The target was the molecular chaperone DnaJ from Betaproteobacteria, possibly represented by a single domain. Its site comprised strand residues R54, A61, E66 to V68 and V71 to W73, helical Q89, and loop residues R63, S69, P70, T94 to Y96, S106 and N107.

Target sequence: MSQQTAQGYRVACPRCAGTGRVDRHANVRGGVCFACGGSGYRVQKTAPAAPARRFAVSACARRTGELVSPVFWLMAKTERAALTKARAQISKGTGYDPATVTVQPSN

Starting nanobody: QVQLVESGGGLVQPGRSLRLSCAASGYDVDLFERAWYRQAPGKQRELVASISSGGRPIYADSVKGRFTISRDNGKNTVYLQMNSLKPEDTAVYYCNVGLFYYWGQGTQVTVSS

Co-folded model of the target and the binder:
């Protein structure tokens, strides 16, 4: 829920969850969230961290060449991170060729 | 050489539970991800659940909320607790060490009224 602007990234204010209002403060300044002043957002210079997501890991068996899709799943924040993790994991064993590793987002 | 022995399958009525076990021998599998696959007649083998060496599980959407994978590293054993079984869960279930290409004989699970 971030938006990039010239001043940085707008992210939902964590105090009010993007509403600009806090119910426990209803009798104080009309329930305005003091942390964001009612705007519902704050600005940060760096992109907000992406949540981890599931990736399916595929690879070819060394002995037979069979593509197994998937061999396993893993959680990572980006596809690049998923691929790095997947190759490292595959390399710990003997069954699959690390050079054939691919990853795909999975629900 | 890794040897994997699955057990715990059987014939059960829908809505019942089974617990599958997979003991590994011939290698220390505690350092590796473990997984369960299943294959119904005429269908491709599908990954059901996996569990990391640290114990973090991941599930296929079709079984999430009903199946629980767990591991006992002291025994080189991985388990699949299958609750609320449906006829669609009928298959031969195979365990796997995720870094090795090896499939045992499997254990039959049949869910039928």

Residues were numbered sequentially along each chain, not by an antibody scheme. All structures were computed rather than measured, so every effect on binding is a prediction. Each round edited the incumbent, the best design so far, and was compared with it.

## Round 1: position 99

The first edit was L to N at position 99, in CDR3 of a starting design that had no reliable pose. It was predicted to be deleterious and was discarded. The variant could not be placed reliably either, so contacts offered no explanation.

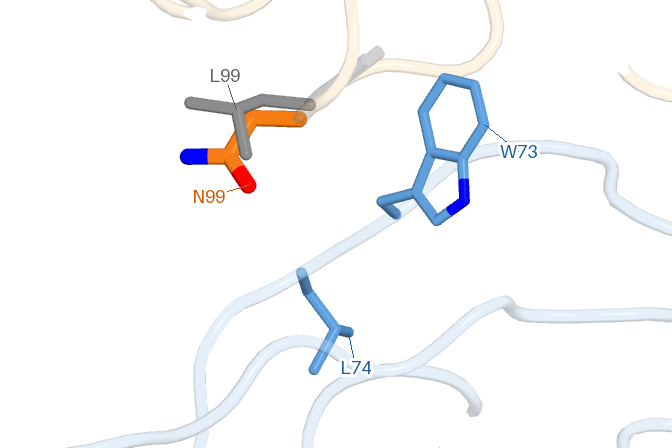
L to N at position 99 near target W73 and L74, with the old binder laid onto the new pose (old side chain gray, new orange, target blue). Dashes in these pictures mark polar contacts in a single prediction; the text goes by what most predictions agree on, which may be fewer bonds.

## Round 2: position 59

CDR2 received Y to R at position 59, where no contacts could yet be assigned. The edit was predicted to be neutral. The pose remained uncertain, and the starting design stayed the incumbent.

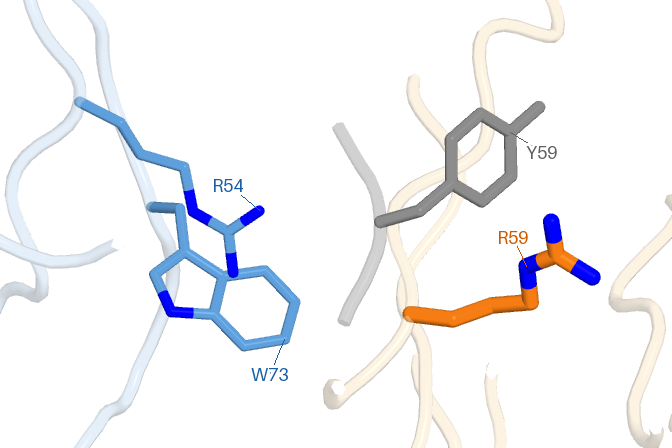
Y to R at position 59, with target R54 and W73.

## Round 3: positions 58, 59 and 100

This round combined I to E at position 58 and Y to F at position 59, in CDR2, with F to G at position 100, in CDR3. None of the old residues had dependable contacts. The modelled interface improved greatly, and all three edits were carried forward.

In the pose that emerged, E58 formed a salt bridge with target R54 and packed against target W73. F59 hydrogen-bonded to R54 through its backbone, while G100 made no consistent contact. Charge pairing plausibly helped, as might removing bulk at position 100, but no edit could be credited individually.

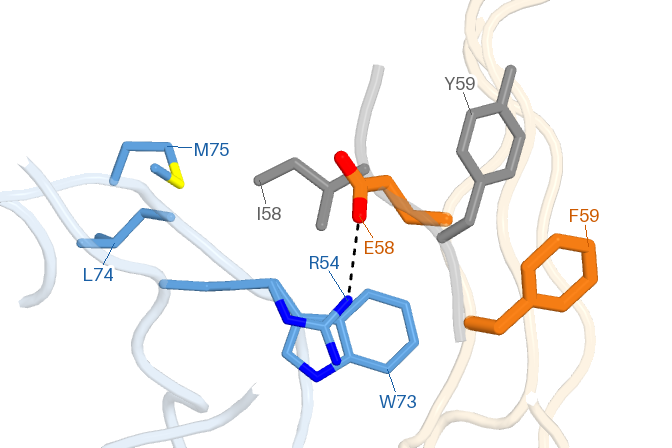
I to E at position 58 and Y to F at position 59, with target R54, W73, L74 and M75.

## Round 4: position 50

S to M at position 50 replaced a CDR2 serine that only grazed target W73. Predicted affinity increased, and the variant became the incumbent. The longer, nonpolar methionine packed against W73, probably covering ring surface that serine could not reach. In CDR3, L99 and Y101 gained packing against target T94, and Y101 hydrogen-bonded to its backbone.

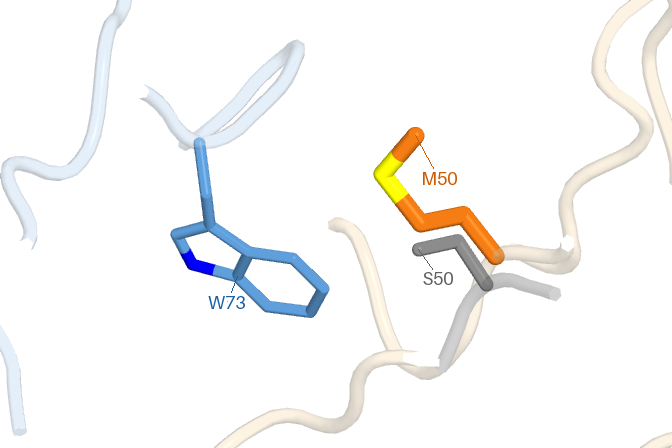
S to M at position 50, with target W73.

## Round 5: position 99

Binder L99, now resting against target F72 and T94, underwent L to K at position 99. The modelled interaction became much weaker, and leucine was retained. No reliable pose remained, possibly because a charged group is costly to bury beside a phenyl ring.

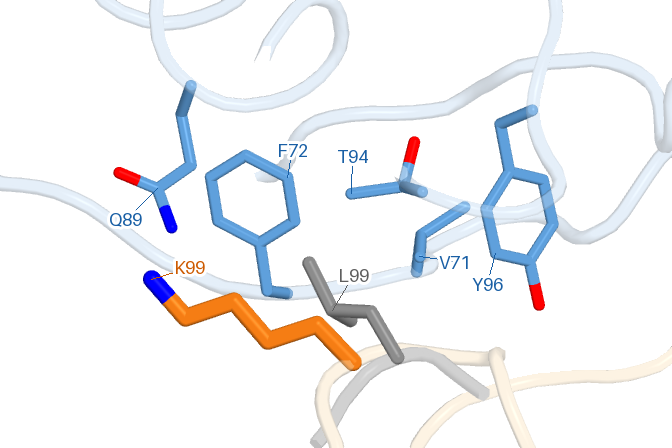
L to K at position 99, laid onto the earlier pose, with target F72, Q89 and T94.

## Round 6: position 99

L to Y at position 99 put an aromatic ring in place of the leucine touching target F72 and T94. Predicted affinity decreased sharply, so the incumbent stood.

Y99 kept those partners, reached target Q89 and made a backbone hydrogen bond with target G95, while binder M50 reached F72. However, binder R45 lost its salt bridge to target E66, and Y101 lost its hydrogen bond to T94 and its packing on G95. The ring apparently fitted at its neighbours' expense.

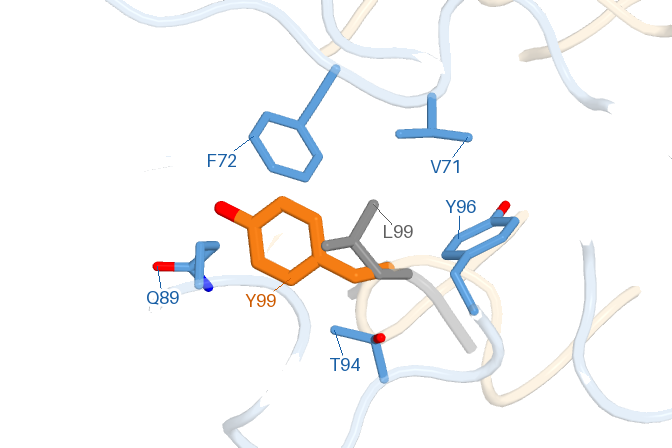
L to Y at position 99, with target F72, Q89 and T94.

## Round 7: position 50

M to W at position 50 enlarged the side chain lying against target W73. The modelled interface deteriorated severely, and methionine stayed. The binder no longer had a credible placement, suggesting that a rigid indole could not fit where a flexible chain had.

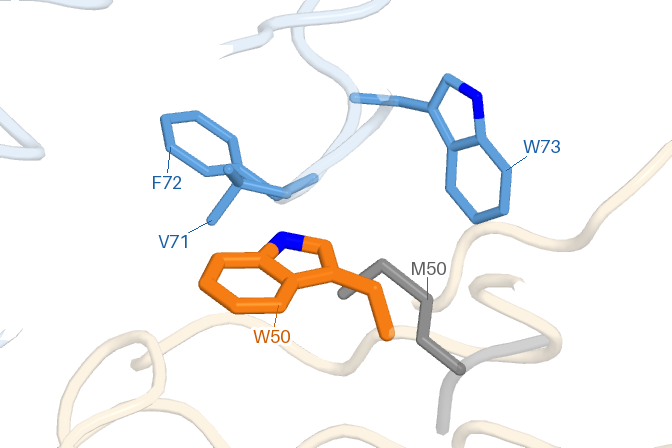
M to W at position 50, with target V71, F72 and W73.

## Round 8: position 59

F to T at position 59 altered a residue whose backbone hydrogen-bonded to target R54. Predicted affinity was essentially unchanged, and the edit was not adopted. T59 preserved the bond, which probably explained the tolerance, although binder R45 stopped packing against target V68.

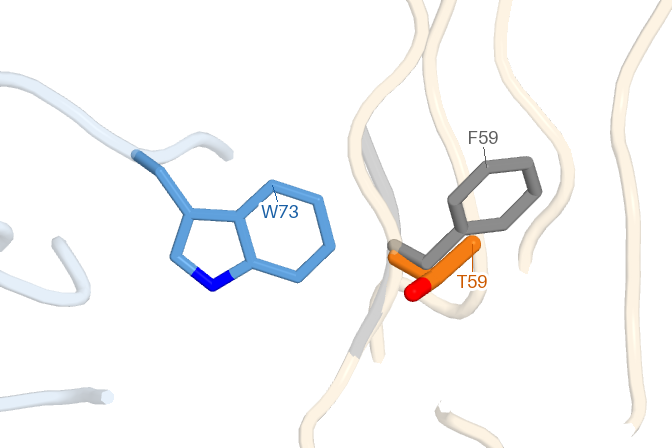
F to T at position 59, with target W73.

## Round 9: position 99

L to N at position 99 was tried again, now with leucine packed against target F72 and T94. This time it was predicted to be strongly deleterious and was again discarded. The pose became unreliable, consistent with a polar amide being a poor substitute for nonpolar packing.

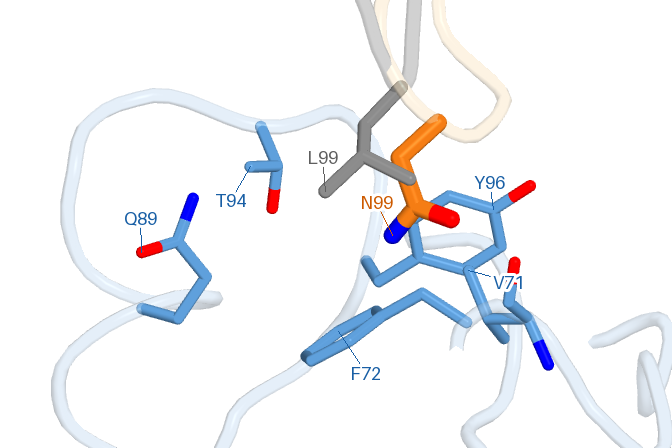
L to N at position 99, laid onto the earlier pose, with target F72, T94 and Y96.

## Round 10: positions 50, 99 and 101

M to E at position 50 accompanied L to M at position 99 and Y to V at position 101. The old residues touched, respectively, target W73, F72 and T94, and T94 and G95. The modelled interaction weakened greatly, and none was kept. No dependable pose survived. Charge beside W73 or the loss of tyrosine's hydrogen bond could have contributed, but the effects were inseparable.

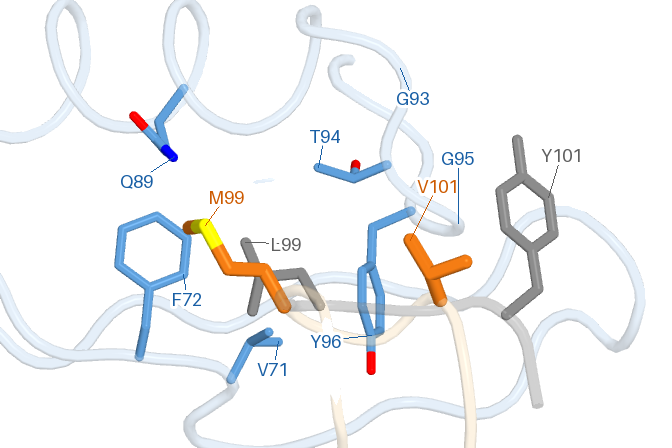
L to M at position 99 and Y to V at position 101, laid onto the earlier pose, with target F72, T94 and G95.

## Round 11: positions 58, 59 and 99

The edits were E to N at position 58, F to D at position 59 and L to Y at position 99. The first two residues engaged target R54, with E58 also touching W73, while leucine contacted target F72 and T94. A large decrease in predicted affinity ruled the variant out. Its pose was uncertain, and since Y99 had already been unfavourable alone, the CDR2 edits could not be judged.

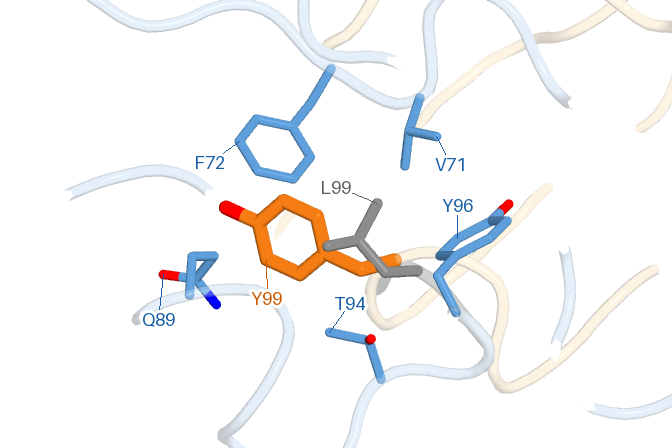
L to Y at position 99, with target F72, T94 and Y96.

## Round 12: positions 58, 99 and 101

E to W at position 58 was combined with L to S at position 99 and Y to S at position 101. Glutamate had engaged target R54 and W73, and the CDR3 pair had covered target F72, T94 and G95. The modelled interface deteriorated markedly, leaving the incumbent in place. The variant lacked a reliable pose, perhaps because it surrendered both the acidic group and the CDR3 packing.

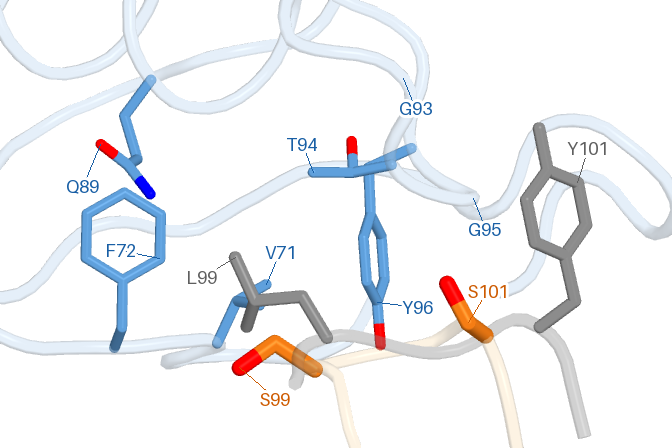
L to S at position 99 and Y to S at position 101, laid onto the earlier pose, with target F72, T94 and G95.

## Round 13: position 101

Y to W at position 101 replaced a tyrosine that packed against target T94 and G95 and hydrogen-bonded to the T94 backbone. The edit was predicted to be deleterious and was dropped. W101 bonded to the backbone of target G93 instead and lost the packing, although binder Q39 gained a hydrogen bond to target E66. The larger ring probably sat less well against this loop.

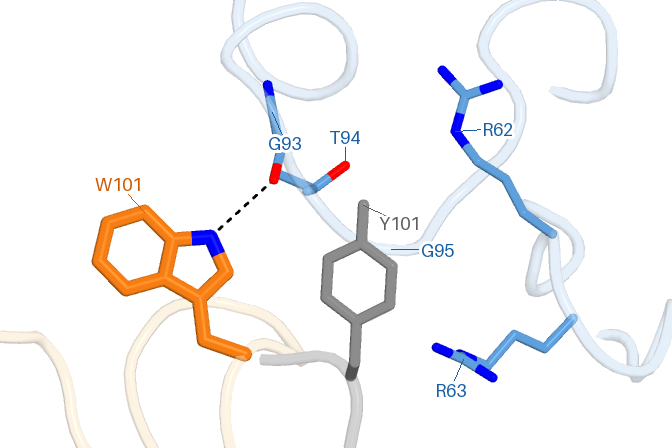
Y to W at position 101, with target G93, T94 and G95.

## Round 14: position 99

L to V at position 99 shortened the side chain spanning target F72 and T94. Predicted affinity fell steeply, and leucine remained. V99 touched only F72, and binder Y101 lost both its packing and its hydrogen bond at T94. Nonpolar character without sufficient reach seemed inadequate.

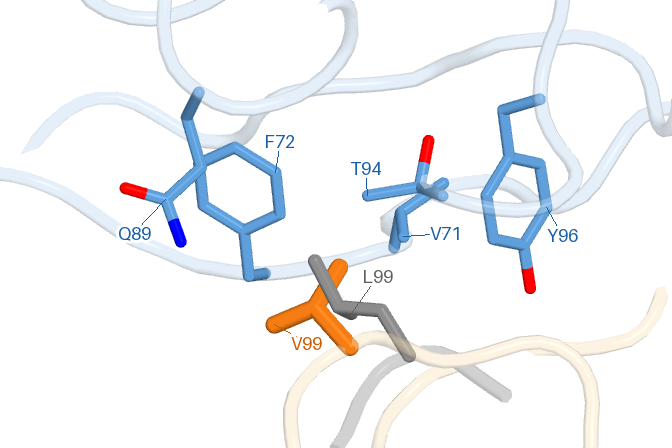
L to V at position 99, with target F72 and T94.

## Round 15: position 99

With L to F at position 99, phenylalanine replaced the leucine against target F72 and T94. The modelled interaction was far weaker, so the edit was rejected. F99 retained both contacts, but binder Y101 again lost its hydrogen bond to T94. Together with tyrosine and valine, this suggested that leucine's particular shape helped position Y101.

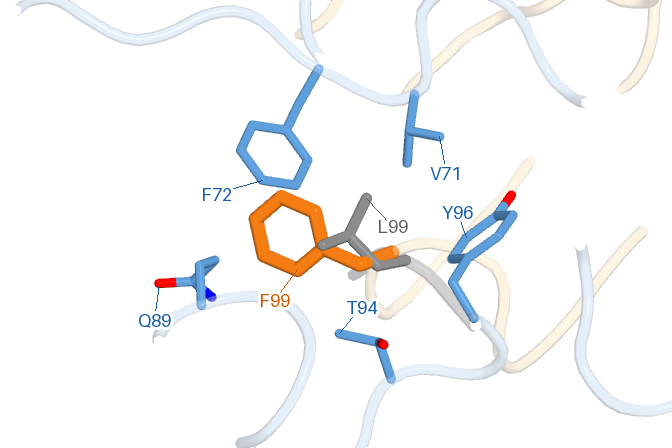
L to F at position 99, with target V71, F72 and T94.

## Round 16: position 58

E to Y at position 58 exchanged the glutamate that paired with target R54 and packed against W73. The edit was predicted to be highly deleterious, and glutamate was kept. No trustworthy pose remained. This isolated edit supported a role for the salt bridge, although added bulk might also have mattered.

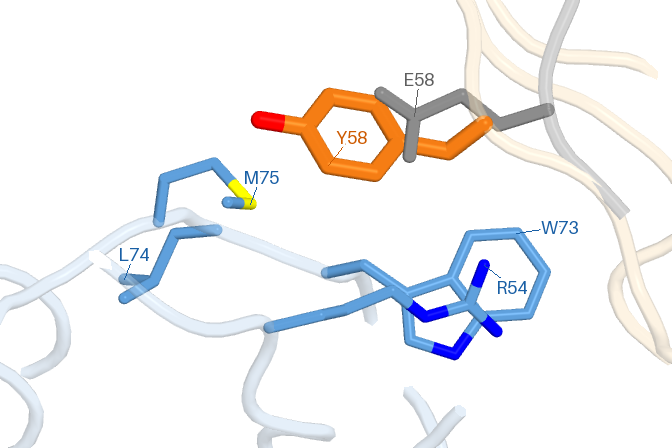
E to Y at position 58, with target R54 and W73.

## Round 17: position 101

Y to H at position 101 put a smaller ring where tyrosine touched target T94 and G95 and bonded to the T94 backbone. The modelled interface improved, and the variant became the incumbent.

H101 kept the hydrogen bond and packed against target A61, G95 and Y96. Binder G100 gained a backbone hydrogen bond to target Y96, and binder W103 bonded to target E66, while R45 lost its packing on target V68. The compact imidazole probably let CDR3 settle closer to the loop.

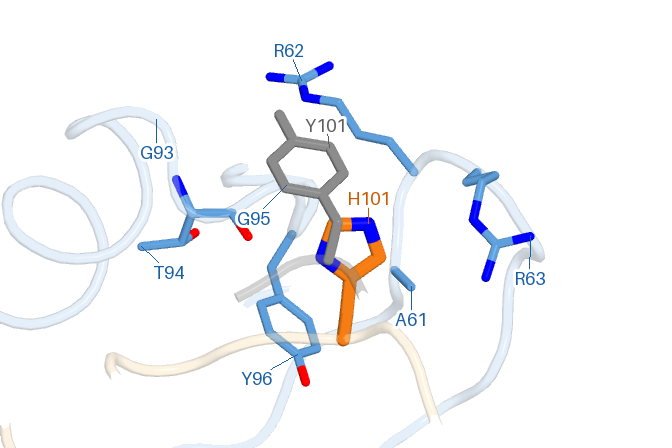
Y to H at position 101, with target A61, T94, G95 and Y96.

## What the predictions favoured

The round 17 design was the best overall, carrying M50, E58, F59, G100 and H101. It had a confidently modelled interface and much higher predicted affinity than the start.

Final nanobody: QVQLVESGGGLVQPGRSLRLSCAASGYDVDLFERAWYRQAPGKQRELVAMISSGGRPEFADSVKGRFTISRDNGKNTVYLQMNSLKPEDTAVYYCNVGLGHYWGQGTQVTVSS

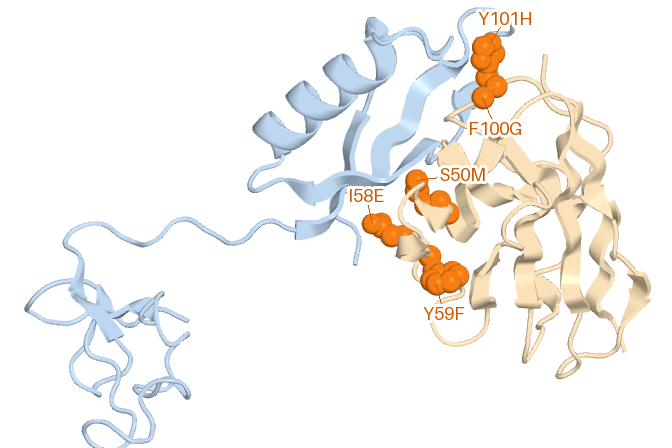
The final complex, with target pale blue, binder pale orange and side chains differing from the start as orange spheres.

The unedited framework supplied much of the interface. Binder Y37 and L47 together covered target V68 and P70 to W73, while binder R45 and D61 formed salt bridges with target E66 and R54, respectively.

In CDR2, the predictions favoured an acidic residue at position 58 facing target R54 and a flexible nonpolar chain at position 50 against target W73. Position 59 bonded through its backbone and accepted either phenylalanine or threonine. In CDR3, they favoured leucine at position 99 against target F72 and T94, and a compact hydrogen-bonding ring at position 101, with glycine between them, though glycine was never tested alone. They disfavoured tryptophan at positions 50 and 101, tyrosine at position 58, and polar, charged, shorter or aromatic replacements for L99.